Researcher: The target is a thioredoxin domain-containing protein from Fusarium: MPVTEIKSQDDYEKLLKKYKVVIINANASWAGPCKAMSPIYERLSNQIPYNPEYFALAKLDIDEVSDVAEKLDVPGVPSFMAYEDGKRKDDILMPGPSTLQKFLISWSDKAQELGKEPEKK

The starting nanobody is: QLQLVESGGGLVQAGGSMRLSCAASRNIDDFTIGWHRQAPGKQRELVAKIGGDETDYADSVKGRFTISRDNTKNTVYLQMNSLKVEDTAVYYCAAADSSTYLLYWGQGTQVTVSS

Predicted structure:
């Protein structure tokens, strides 16, 4: 499944409202490590099982959407930030491929759990 | 922690030249340094970058702007020639640490090119 590119403030807000869990990869085109990470993230996005109703994978460029990047207080690049119900819960900076895979699987599982929770009656 | 301070901005006539400086609070040998600009109502764009011996430029400034660094002064420069009204923006310098991957930004310096 493709990684969604956040191209505006509106894209960012809609993603956080629509999904139980959103993973956002922050990148800078001028930082070499981001070039190395991008194909790894794309490969993992196609390999891990997830429910697209509850879980979304996204990316942004800190210059192209600088207003969003400021709100995220991006500490470095490449970074991955996990949002649960619109709230930032975790982030990792420059993970290795194994670490990134475990991060994505863990949050995919959490999204599935959140999607199954019964509403109070 | 790294602090970056831009200087050298101001008002210049179209066709003129200006040099911006980005002074770092410590050694920057292991950083990629970028000059960025943001015009009113637009997103920030990378103008030029320098990392190690490599430089690269946005198409809009190639042949007019030159980025350089003096590691003995912990300073990166942006020489801007043949300035156009379209170059009017706040110019920021940014640093990406190659070992920790952390980002640092300066506060910006205004460049205004008048016709």
């Amino acid at each position: 499944m493709p990684v969604t590119e956040i191209k505006s403030q509106d894209d960012y807000e809609k993603l956080l409202k629509k999904y139980k869990v959103v993973i956002i990869n922050a990148n800078a085109s001028w930082a070499g490590p981001c070039k190395a990470m991008s194909p790894i993230y794309e490969r993992l996005s196609n390999q891990i099982p997830y429910n697209p109703e509850y879980f979304a994978l996204a990316k942004l460029d800190i210059d192209e959407v600088s207003d969003v990047a400021e709100k995220l207080d991006v500490p470095g690049v490449p970074s991955f930030m996990a949002y649960e119900d619109g709230k930032r819960k975790d982030d990792i900076l420059m993970p290795g491929p194994s670490t990134l895979q475990k991060f994505l699987i863990s949050w995919s599982d959490k999204a599935q759990e959140l999607g199954k929770e019964p509403e109070k009656k | 922690q790294l602090q970056l301070v831009e200087s050298g901005g101001g008002l210049v006539q179209a066709g003129g030249s200006m040099r911006l400086s980005c002074a770092a609070s410590r050694n920057i040998d292991d950083f990629t340094i970028g000059w960025h600009r943001q015009a009113p109502g637009k997103q920030r764009e990378l103008v030029a970058k320098i990392g190690g011996d490599e430089t690269d430029y946005a198409d809009s400034v190639k042949g007019r702007f030159t980025i350089s660094r003096d590691n003995t002064k912990n300073t990166v420069y942006l020489q801007m020639n043949s300035l156009k009204v379209e170059d009017t923006a706040v110019y920021y310098c940014a640093a990406a640490d190659s070992s920790t991957y952390l980002l640092y930004w300066g506060q910006g310096t205004q460049v205004t090119v008048s016709s």

Modeller: All structures and binding outcomes here are computed predictions, not laboratory measurements.

Researcher: Numbering sequentially along each chain, the first round changes binder Ala96 to Tyr in CDR3. The alanine rests against target Trp30. Is that favourable or unfavourable for binding?

Modeller: Strongly favourable, as predicted, and it becomes the parent sequence. Tyr96 keeps target Trp30, reaches Ala31, Pro33 and Val77, and hydrogen-bonds to the Val77 backbone. Its ring probably fills a hydrophobic space that alanine leaves open.

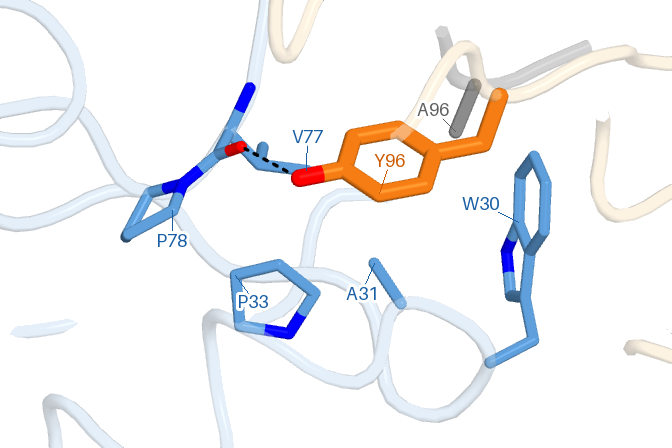
Ala96 to Tyr by target Trp30, Ala31, Pro33 and Val77, with the old side chain gray, the new orange and target residues blue. Here and below, any dashes link polar atoms that lie close in one sampled model; only those that persist from model to model count as bonds in the text.

Researcher: Next come Asp30 to Asn, at a CDR1 position without steady target contact, and Tyr96 to Ile, replacing that ring. Does this variant retain less affinity than the parent sequence?

Modeller: Yes, far less is predicted, and no reliable pose emerges. I suspect the lost ring, though the substitutions aren't separated.

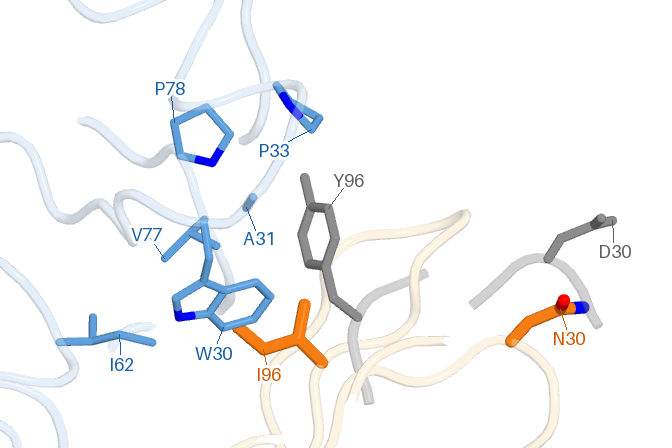
Tyr96 to Ile and Asp30 to Asn, with target Trp30, Pro33 and Val77.

Researcher: What's the outcome of Ala94 to Trp, Tyr96 to Glu and Tyr101 to Met, all in CDR3? Ala94 and Tyr96 touch target Trp30, while Tyr101 lies against target Pro33, Leu93 and Met94.

Modeller: A large predicted reduction, with no dependable pose. Crowding, a buried charge or the removal of both tyrosine rings could each contribute.

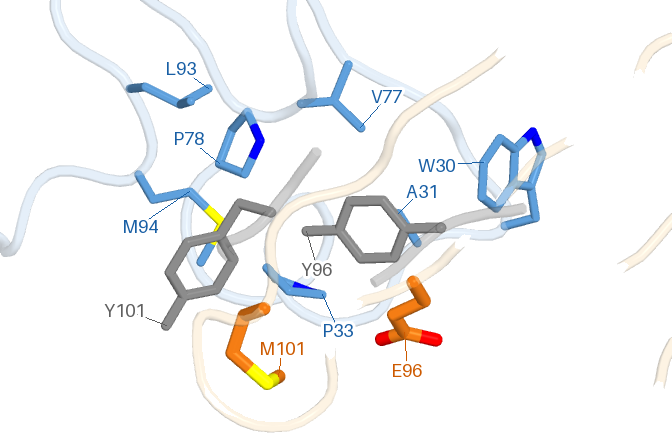
Tyr101 to Met and Tyr96 to Glu, with target Trp30, Pro33, Leu93 and Met94.

Researcher: A quick check on Asp29 to Ile, Thr32 to Glu and Ile33 to Val in CDR1, where only Thr32 grazes target Trp30: gain, loss or wash?

Modeller: A predicted gain, and all three join the parent sequence. None makes steady target contact. Elsewhere, binder Lys49 gains a hydrogen bond to the target's Trp30 backbone, while binder Gln43 lets go of target Val65 and Ser66. The benefit may be indirect, and no single substitution can claim it.

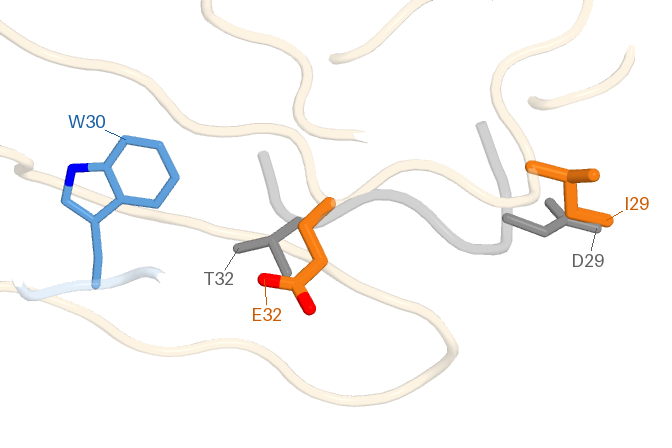
Thr32 to Glu and Asp29 to Ile, with target Trp30.

Researcher: Tyr96 to Phe and Tyr101 to Asn alter two residues touching target Pro33 and Val77. True or false: variant and parent sequence bind about equally?

Modeller: False; the variant is predicted to bind far worse and has no trustworthy pose. Phenylalanine lacks the hydrogen-bonding hydroxyl and asparagine lacks the ring, and either could matter.

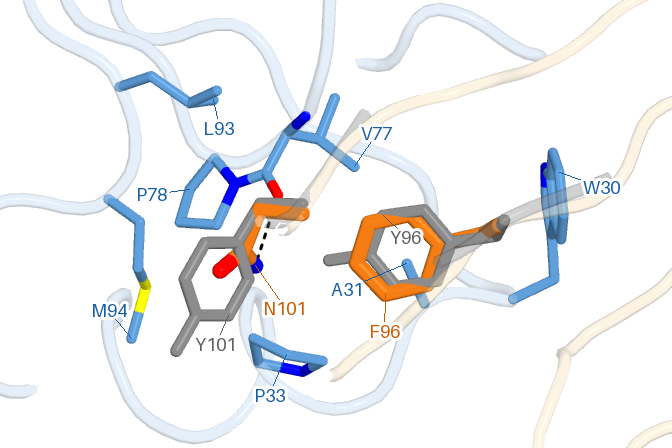
Tyr101 to Asn and Tyr96 to Phe, with target Trp30, Pro33 and Val77.

Researcher: Is Leu102 to Lys favourable or unfavourable? This CDR3 leucine sits against target Leu93.

Modeller: Very unfavourable in the prediction. Lysine only brushes target Pro75 and Gly76, and the binder's framework loses hydrogen bonds from His36 and Arg44 to the target's Ile62–Asp63 stretch. A charged side chain seems ill suited to this nonpolar patch.

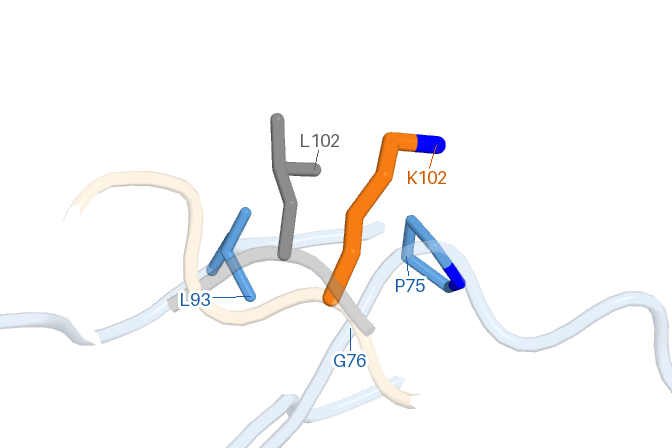
Leu102 to Lys, with target Pro75, Gly76 and Leu93.

Researcher: Binder Glu32 has no steady target contact. Does Glu32 to Val leave less affinity than the parent sequence has?

Modeller: Yes, predicted affinity falls. Valine makes no steady contact either, but binder Lys49 loses its bond to target Trp30, and binder Gln43 regains target Val65 and Ser66. That reverses the earlier rearrangement, suggesting Glu32 helps position Lys49.

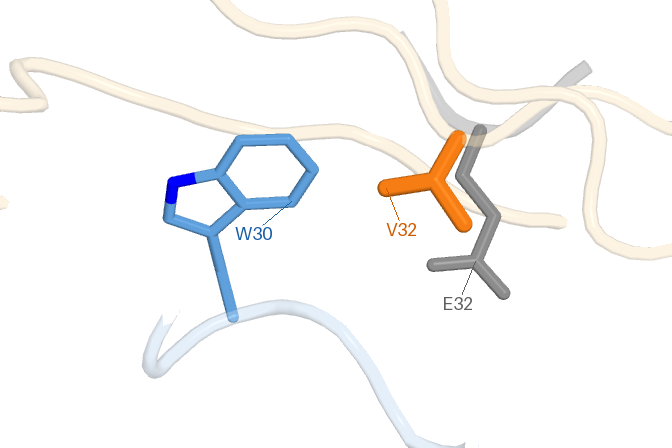
Glu32 to Val, with target Trp30.

Researcher: What comes of Tyr96 to Ile, Ser98 to Leu and Tyr101 to Gly? Both tyrosines press on target Pro33, which the CDR3 serine just skims.

Modeller: A large reduction in modelled binding. Ile96 keeps target Pro33 and Val77 but loses Trp30, Ala31 and the hydrogen bond. Leu98 meets target Pro33, and Gly101 keeps only its backbone bond to target Val77. The leucine apparently cannot make up for two missing rings.

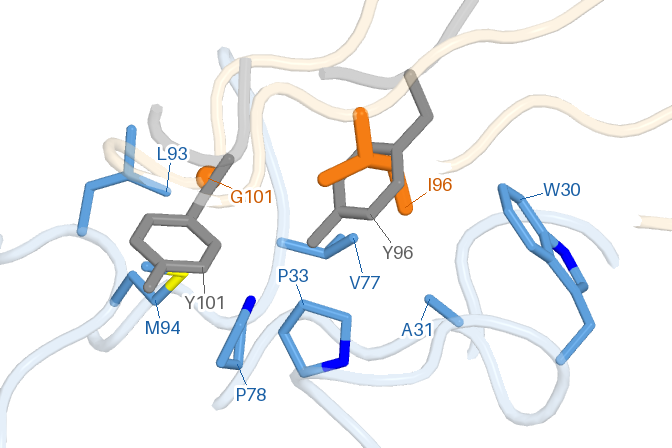
Tyr96 to Ile and Tyr101 to Gly, with target Trp30, Pro33, Val77 and Leu93.

Researcher: Gain, loss or wash for Ser98 to Ala, Tyr101 to Ser and Leu103 to Asp? The first two border target Pro33. Leu103, also in CDR3, touches target Trp30 and pairs backbones with Pro75.

Modeller: A heavy predicted loss, without a credible pose. Polar side chains probably serve this hydrophobic surface poorly, though the blame can't be divided.

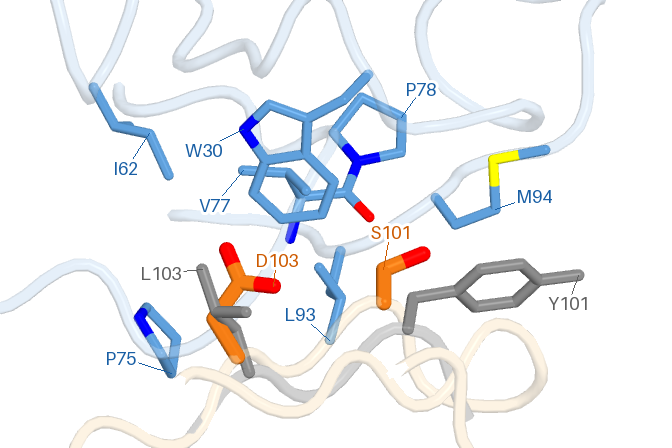
Tyr101 to Ser and Leu103 to Asp, laid onto the earlier pose, with target Trp30, Pro75 and Leu93.

Researcher: Take Tyr96 to Arg, Ser98 to Arg and Leu102 to Val, replacing neighbours of target Trp30, Pro33 and Leu93 respectively. The claim is that binding stays about equal. True or false?

Modeller: False; computed binding is far worse, and the pose is uncertain. Two added positive charges and a shorter side chain at 102 may all fit the nonpolar site badly.

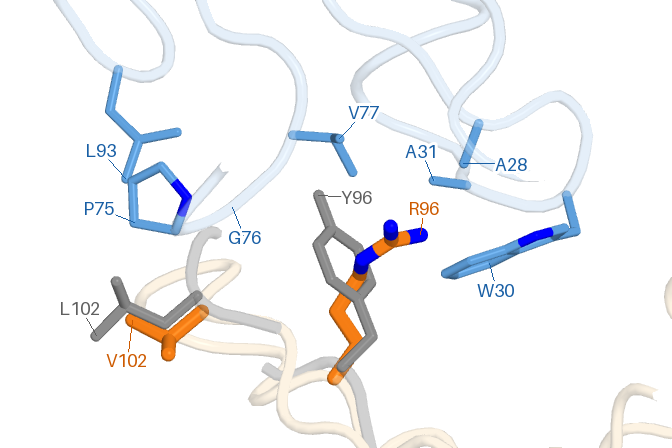
Tyr96 to Arg and Leu102 to Val, laid onto the earlier pose, with target Trp30, Val77 and Leu93.

Researcher: Is Tyr101 to Trp favourable or unfavourable? The tyrosine covers target Pro33, Leu93 and Met94 and pairs backbones with Val77.

Modeller: Neither; the prediction looks neutral, so the parent sequence keeps tyrosine. Tryptophan makes the same contacts, suggesting either aromatic ring can cover this patch.

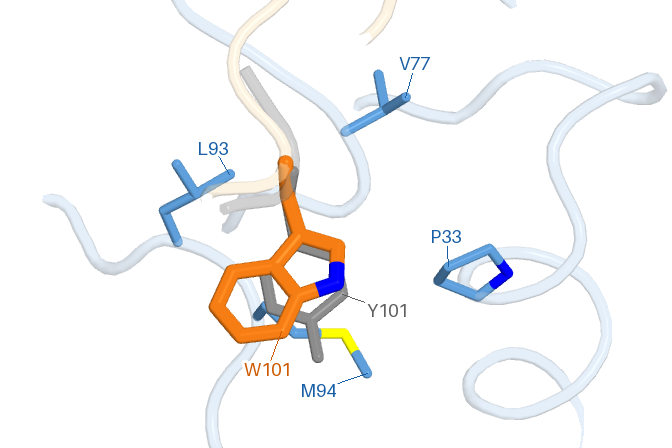
Tyr101 to Trp, with target Pro33, Val77, Leu93 and Met94.

Researcher: Binder Tyr96 spans target Trp30, Ala31, Pro33 and Val77. Does the Tyr96 to Val variant retain less affinity?

Modeller: Yes, it is expected to retain much less. Valine still touches target Trp30 and Val77, but misses Ala31, Pro33 and the hydrogen bond. Being hydrophobic seems insufficient without tyrosine's reach.

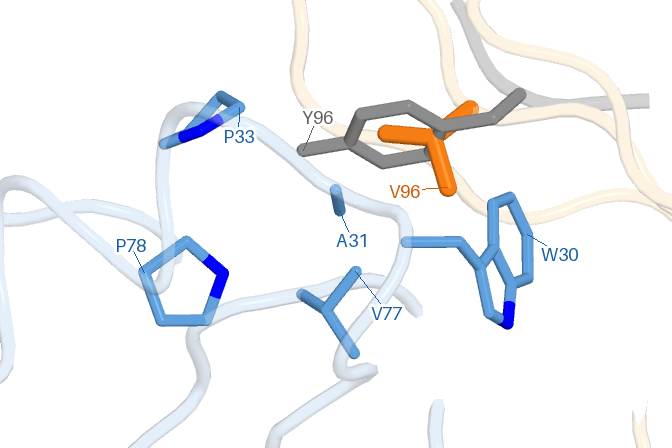
Tyr96 to Val, with target Trp30, Ala31, Pro33 and Val77.

Researcher: What's the outcome of Asp97 to Asn with Ser98 to Leu in CDR3? Asp97 has no steady target partner, and Ser98 only grazes target Pro33.

Modeller: A predicted improvement, and both enter the parent sequence. Neither new residue touches the target consistently, so the contacts don't explain it.

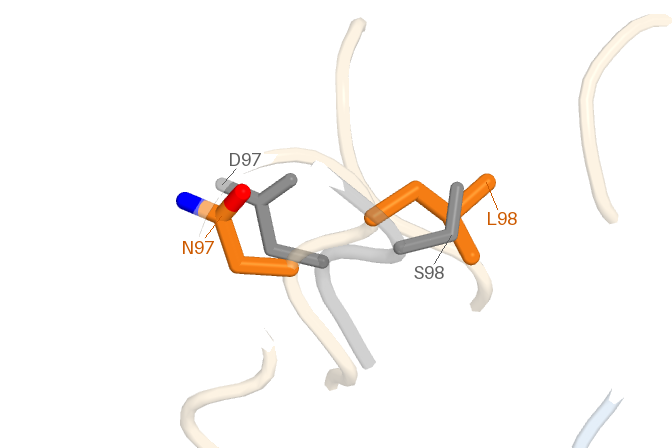
Ser98 to Leu and Asp97 to Asn, with no target residue close enough to draw.

Researcher: Tyr96 to Gly removes the side chain lying against target Trp30, Ala31, Pro33 and Val77. Gain, loss or wash?

Modeller: A large computed loss. Glycine hardly reaches target Trp30, the pose shifts, and binder His36 loses target Trp30 and Asp63. Binder Leu98 and Leu103 find new contacts, but the tyrosine appears to anchor the wider interface.

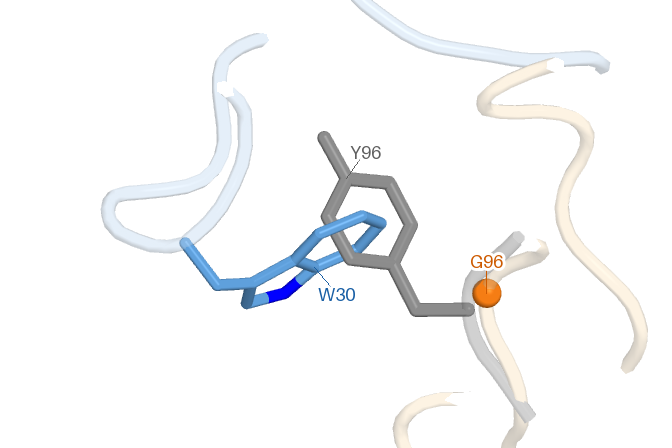
Tyr96 to Gly by target Trp30, with the old binder laid onto the new pose.

Researcher: This round pairs Tyr96 to Trp with Leu103 to Tyr, both at positions touching target Trp30. True or false: it binds about as well as the parent sequence?

Modeller: False; predicted binding is far worse. Both new residues keep the old contacts, and Tyr103 adds target Ile62, while binder Tyr101 loses target Pro33. Crowding is plausible, but the contacts hardly explain so large a drop, and neither substitution is isolated.

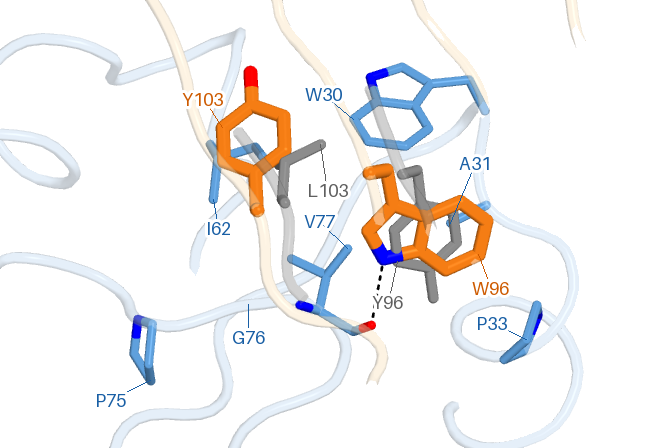
Tyr96 to Trp and Leu103 to Tyr, with target Trp30, Pro33, Ile62 and Pro75.

Researcher: Is Lys49 to Ser favourable or unfavourable? This CDR2 lysine hydrogen-bonds to the target's Trp30 backbone.

Modeller: Unfavourable, by prediction, so lysine stays. Serine has no steady target contact and is probably too short to reach that backbone.

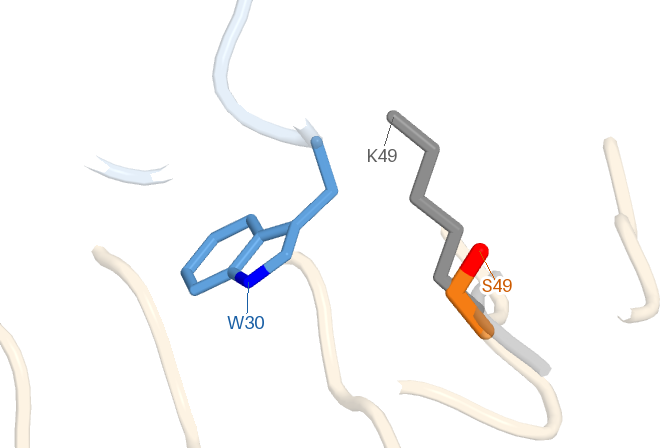
Lys49 to Ser, with target Trp30.

Researcher: Which design is best overall?

Modeller: The one carrying Asp29 to Ile, Thr32 to Glu, Ile33 to Val, Ala96 to Tyr, Asp97 to Asn and Ser98 to Leu. It is predicted to bind far better than the start, with a confidently modelled interface.

Its sequence is: QLQLVESGGGLVQAGGSMRLSCAASRNIIDFEVGWHRQAPGKQRELVAKIGGDETDYADSVKGRFTISRDNTKNTVYLQMNSLKVEDTAVYYCAAYNLSTYLLYWGQGTQVTVSS

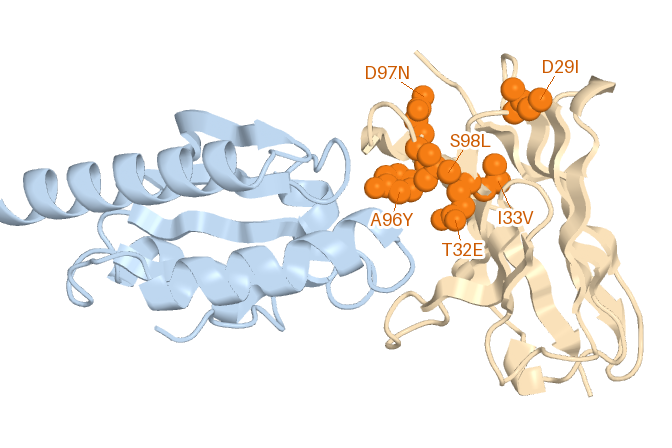
The whole final complex, target pale blue and binder pale orange, with side chains that differ from the start as orange spheres.

Researcher: What does this target want from a binder?

Modeller: The predictions favour aromatic and hydrophobic CDR3 side chains around the target's Trp30, Pro33, Val77 and Leu93. Binder position 96 does best with tyrosine, which combines broad packing with a hydrogen bond. Position 101 accepts tyrosine or tryptophan, and leucine suits 102 and 103, though 103 is never changed alone. The backbones of 101 and 103 pair with target Val77 and Pro75.

Outside CDR3, they favour Lys49 reaching the target's Trp30 backbone, and glutamate over valine at binder position 32. The framework's His36, Gln38, Gln43 and Arg44 meet target residues between Ile62 and Ser66, including a salt bridge from Arg44 to target Asp63, while binder His36 and Leu46 lean on target Trp30. No round varies those framework positions.

The predictions argue against shrinking binder residue 96, shortening 49 or putting lysine at 102. Less certainly, because the substitutions come in groups, they discourage charge at 96 or 103, a nonaromatic residue at 101, and enlarging 96 and 103 together.